# Side-chain swaps in a minibinder for a Paracoccus ribbon-helix-helix protein

Target, a ribbon-helix-helix domain-containing protein from Paracoccus: MTAPLKRSVAIEGHRTSVSLEDAFWRGLGAVAAAQGTTRAGLIALIDAGRPPEVGLATAIRLFVLDAAQRG

Starting minibinder, 83 residues: PGPSEETIRDDMAEMAEGLAGLSLDEQIEAVRENKRRHEDIVRRLEATPPSPSSERYYRRRYEMSRLQIVVFERLERELEALQ

A model of the two together, with the target as the first chain:
């Protein structure tokens, strides 16, 4: 288990950062690779689809958790 | 404005990293499969525009897939040059 680290990504030409633990960053990378995209691309989709009351880092963690549970 | 050369190169590097460990022939096939997948997504979205309530999500999906087609086209050319 590791502390969250700041990760910088480009969304629509702007740099955005999220703080994610290494396990979630790796998990996001695995899902992105399976979909033929990058972490930045996947984060942009997660951001666009998340409910406004759910923060981006939380939405990413839930996405990765859901993907891991579906196998 | 469209994707910068920096973005394209960064995406190519990340995609190439995901292909590490595959043979050259396997890498080329994976790149072609991923390109076709994104081409299909673009075709479907152009044929059936999303409802207003989902427009932001599908606009980003469309833009992402258009970018990935360019990225995989360039990666395909680089890998073919190694044959």
């Amino acid at each position: 288990m590791t502390a969250p680290l700041k990760r910088s990504v480009a969304i629509e030409g702007h740099r955005t950062s999220v703080s994610l633990e290494d396990a979630f960053w790796r998990g996001l990378g695995a899902v992105a690779a399976a979909q033929g995209t990058t972490r930045a691309g996947l984060i942009a989709l997660i951001d666009a689809g998340r409910p406004p009351e759910v923060g981006l880092a939380t939405a990413i963690r839930l996405f990765v958790l859901d993907a891991a549970q579906r196998g | 404005p469209g994707p910068s050369e920096e973005t394209i190169r960064d995406d190519m590097a990340e995609m190439a990293e995901g292909l590490a460990g595959l043979s050259l022939d396997e890498q080329i096939e994976a790149v072609r499969e991923n390109k076709r997948r994104h081409e299909d997504i673009v075709r479907r979205l152009e044929a059936t525009p999303p409802s207003p309530s989902s427009e932001r999500y599908y606009r980003r999906r469309y833009e992402m897939s258009r970018l990935q087609i360019v990225v995989f086209e360039r990666l395909e050319r680089e890998l073919e040059a190694l044959q």

The site on the target centers on a loop, G36 to T38, and the following helix, which presents R39, G41, A44, L45, D47 and A48. A34 and Q35 precede the loop, and E12, from another loop, lies to one side. The binder's first helix meets target T37, T38 and R39, its second touches target G36, and its third runs along the target helix and reaches the loop.

All structures and effects described here come from computation, not experiment. Each mutant is made from, and compared with, the best design so far, called the parent.

## 1. E14I

The E14I mutant is predicted to lose much of its affinity for the target. In the parent, E14 on the binder's first helix packs against target T38, forms a salt bridge with target R39 and accepts a hydrogen bond from the R39 backbone. Isoleucine can make neither polar interaction, which may be why no reliable bound structure emerges.

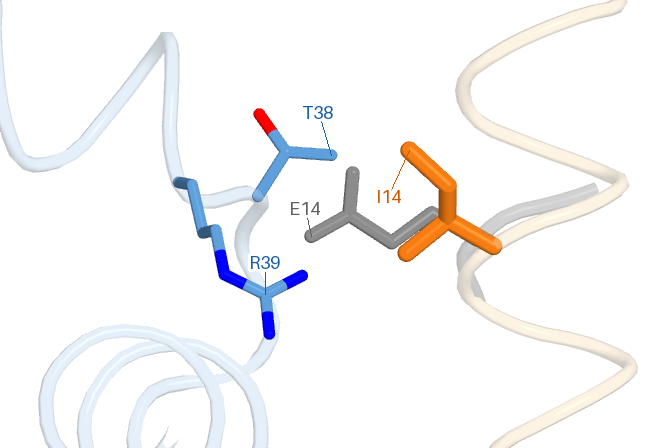
E14I laid onto the parent's pose near target T38 and R39, with the old side chain gray, the new one orange and target residues blue. Dashes in these pictures mark polar contacts in a single prediction; the text follows the consensus of the predictions, so the two can differ.

## 2. R60Y

Against the parent, R60Y is computed to be far worse. R60, on the binder's third helix, forms salt bridges with target E12 and D47 and a hydrogen bond to the backbone of target A44. Tyrosine preserves the packing against target E12, A44 and A48 but makes none of these polar contacts. Filling the space seems insufficient between two acidic residues.

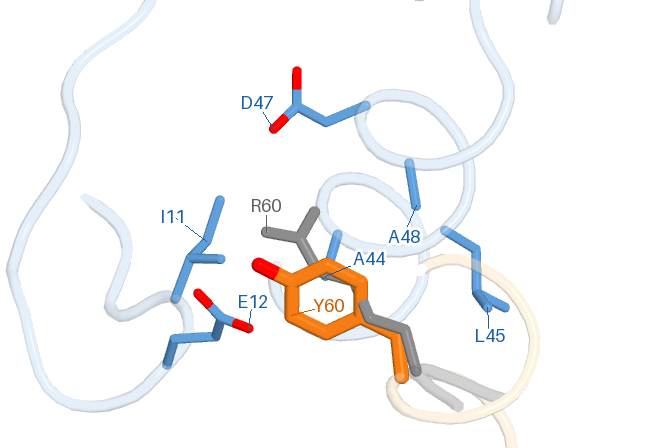
R60Y with target E12, A44, D47 and A48.

## 3. E14A

The predicted effect of E14A is strongly unfavorable for binding. Alanine only grazes target T38 and gives up both links to R39. Binder D11 also loses T38, and binder R60 its salt bridge to target D47. New contacts, including hydrogen bonds from binder R56 and Q68 to the target backbone, apparently cannot compensate.

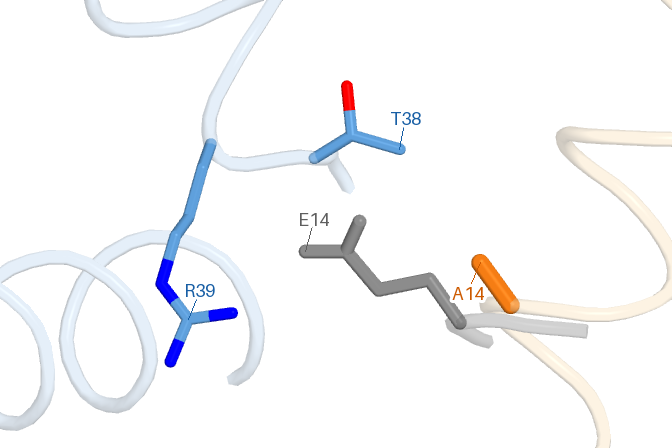
E14A with target T38 and R39.

## 4. E14R

The E14R mutant is expected to bind much more weakly, and its position on the target is uncertain. The swap puts a positive charge where glutamate paired with target R39. Repulsion probably adds to the cost of the lost salt bridge and hydrogen bond.

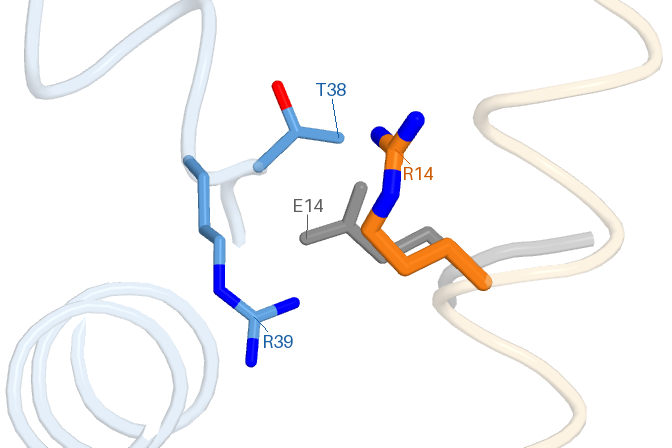
E14R laid onto the parent's pose near target T38 and R39.

## 5. M15Y

Compared with the parent, M15Y is modelled as worse. Methionine on the binder's first helix packs against target T37 and T38, whereas tyrosine leaves both and lies against target G36. A flexible chain probably fits the two threonines better than a broad, rigid ring.

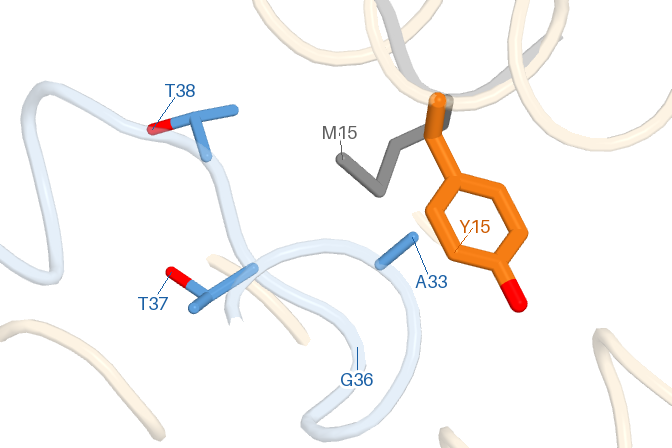
M15Y with target G36, T37 and T38.

## 6. E14Q

The computed effect of E14Q on binding is very unfavorable. Glutamine has nearly the shape of glutamate and still packs against target T38, but both the salt bridge and the backbone hydrogen bond with target R39 disappear. This close comparison suggests that the carboxylate itself matters.

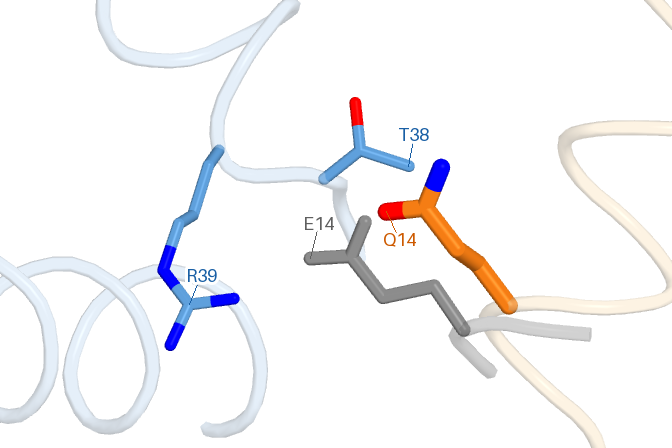
E14Q with target T38 and R39.

## 7. R37L

The R37L mutant is predicted to lose affinity. R37, on the binder's second helix, lies lightly against target A34, Q35 and G36, and leucine brushes only Q35. Such faint contacts do not readily explain the loss, although a long polar side chain may suit this edge of the site.

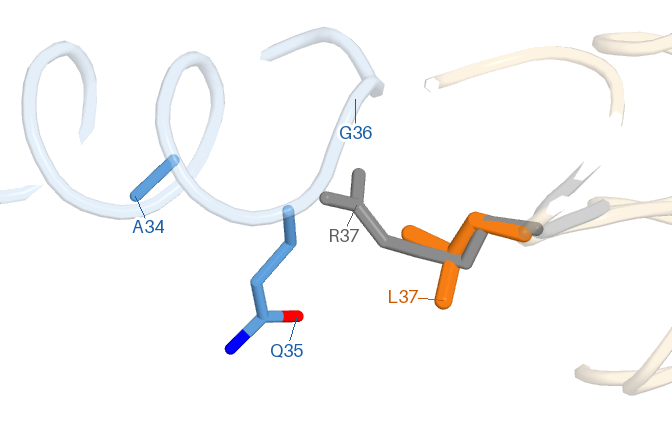
R37L with target A34, Q35 and G36.

## 8. R60D

Relative to the parent, R60D is predicted to be far worse, with no dependable placement on the target. Aspartate is much shorter than arginine and brings negative charge toward target E12 and D47. The swap probably replaces two attractions with repulsion.

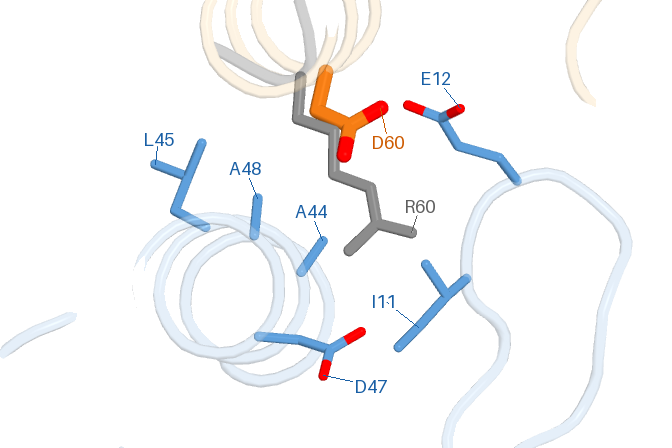
R60D with target E12, A44 and D47.

## 9. E14L

E14L has a strongly unfavorable predicted effect on binding and yields no trustworthy complex. Leucine suits a helix better than isoleucine does, but it likewise offers nothing to the charge or backbone of target R39. The missing polar group is the likelier problem for both.

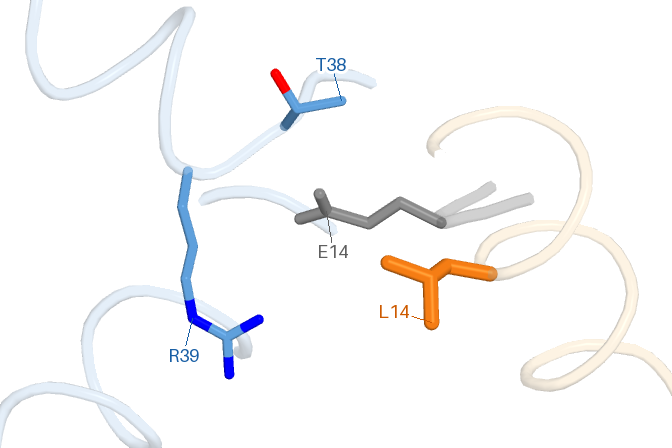
E14L laid onto the parent's pose near target T38 and R39.

## 10. R61K

The R61K mutant is expected to gain affinity, and it becomes the parent. Arginine on the binder's third helix packs against target L45, while lysine scarcely reaches it. Binder Y57 also loses its packing on target A48. These contacts do not explain the gain, though removing a bulky, polar guanidinium group from beside a leucine may help.

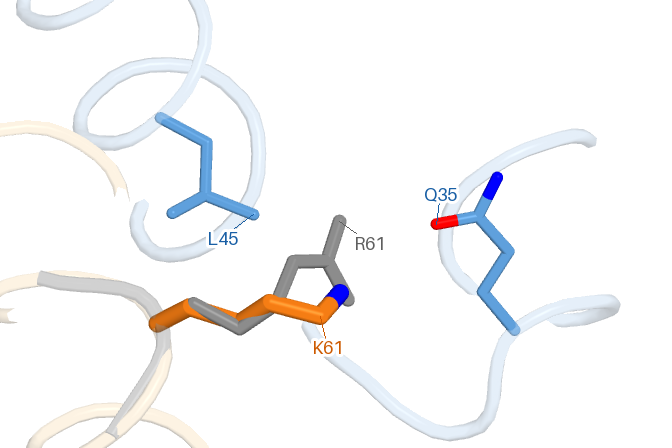
R61K with target Q35 and L45.

## 11. M64R

Against the new parent, M64R is computed to be about equivalent, and it is not carried forward. Methionine on the binder's third helix packs against target T37, G41 and L45. Arginine keeps G41, but otherwise packs on target A44 and hydrogen bonds to target T38.

Elsewhere, binder E6 and D10 gain salt bridges to target R15, binder P3 meets target G13, and binder Q68 loses target T37. The gains and losses appear to cancel.

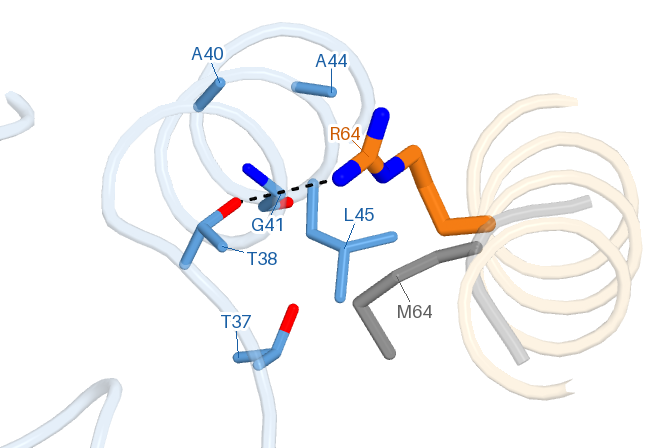
M64R with target T37, T38, G41, A44 and L45.

## 12. E14D

The modelled effect of E14D is strongly unfavorable for binding. Yet aspartate keeps the packing on target T38 and both polar links to R39, and binder E17 adds a salt bridge to R39.

The losses lie elsewhere: binder M64 and Q68 both leave target T37, and binder R37 loses a hydrogen bond to the backbone of target A34. Aspartate is one methylene shorter than glutamate, so reaching R39 may shift the binder at the expense of the loop contacts. Length appears to matter along with charge.

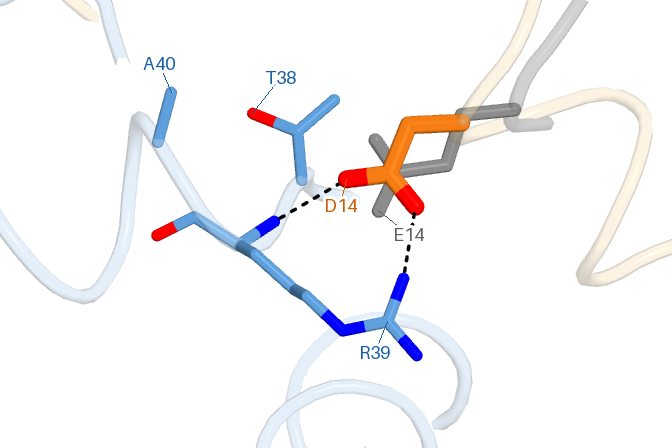
E14D with target T38, R39 and A40.

## 13. K61L

The K61L mutant is predicted to gain affinity, and it replaces the parent. Leucine packs against target L45, which lysine hardly touched, and binder Y57 regains target A48. The original arginine allowed both contacts too, so leucine's advantage probably lies in covering a hydrophobic residue without bringing a charge alongside it.

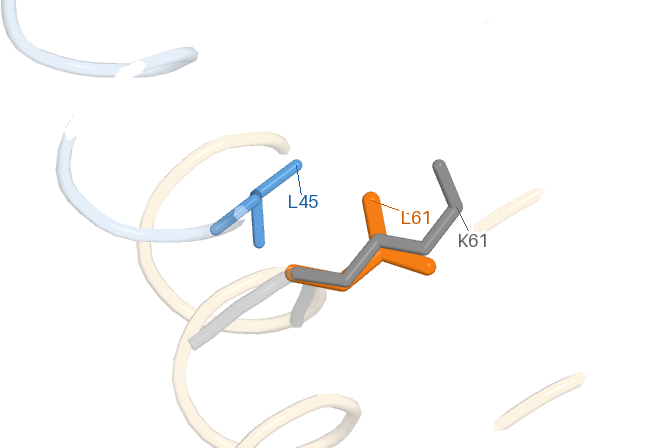
K61L with target L45.

## 14. R60F

Measured against this parent in the model, R60F is far worse. Phenylalanine packs on target E12 and A48 but loses both salt bridges and all contact with target A44. Binder R59 loses its own salt bridge to E12 as well. As with tyrosine, a neutral ring seems unable to satisfy this acidic patch.

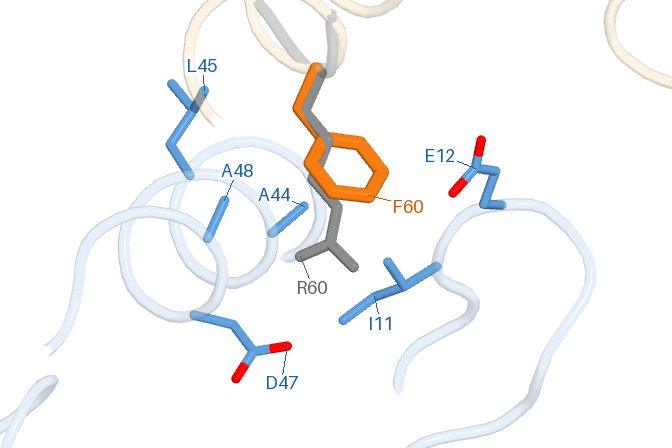
R60F with target E12, A44, D47 and A48.

## 15. E14A

E14A, now made in the parent carrying L61, is again predicted to be highly unfavorable for binding. This time no reliable bound structure is found. The improvement at binder position 61 apparently cannot replace the glutamate's hold on target T38 and R39.

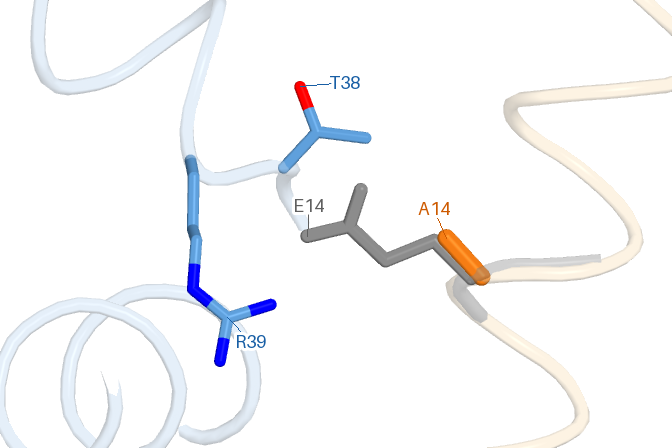
E14A laid onto the parent's pose near target T38 and R39.

## 16. Q68M

The Q68M mutant is expected to gain affinity, and the swap is kept. Glutamine on the binder's third helix packs against target T37 alone, while methionine reaches both T37 and T38. Its flexible, nonpolar chain probably covers the threonines' nonpolar surfaces without the cost of burying an amide.

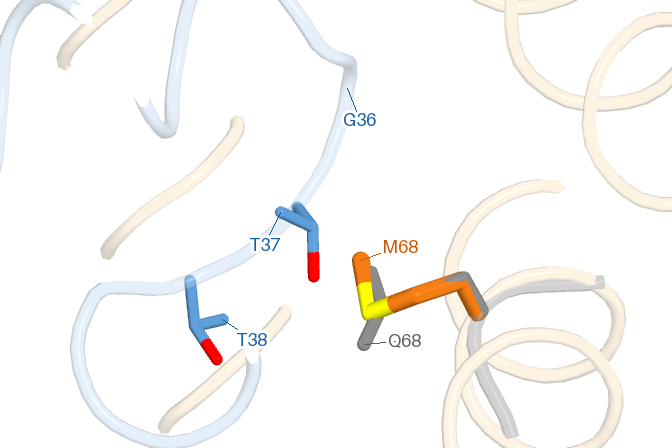
Q68M with target G36, T37 and T38.

## The final design

The best design is R61L+Q68M, with position 61 reached by way of lysine. It is predicted to bind far better than the starting design, and its interface is modelled with confidence.

Final sequence: PGPSEETIRDDMAEMAEGLAGLSLDEQIEAVRENKRRHEDIVRRLEATPPSPSSERYYRRLYEMSRLMIVVFERLERELEALQ

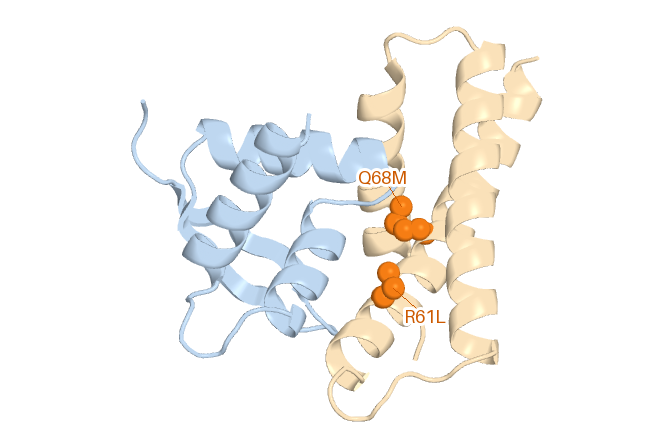
The final complex, with the target pale blue, the binder pale orange and the side chains that differ from the start shown as orange spheres.

## What this target wants from a binder

The predictions favor two charged anchors. Binder position 14 needs glutamate, whose charge and reach appear to suit target R39 and its backbone. Neutral, positive and even shorter acidic replacements all fare far worse. Binder position 60 needs arginine to bridge target E12 and D47, and aromatic rings or aspartate are to be avoided there.

Between the anchors, the predictions favor aliphatic packing: leucine at binder position 61 against target L45, and methionines at 15 and 68 against target T37 and T38. Tyrosine is a poorer choice at binder position 15, as is leucine in place of arginine at 37. Binder position 64 accepts methionine or arginine about equally, so extra polar contacts do not by themselves improve predicted binding.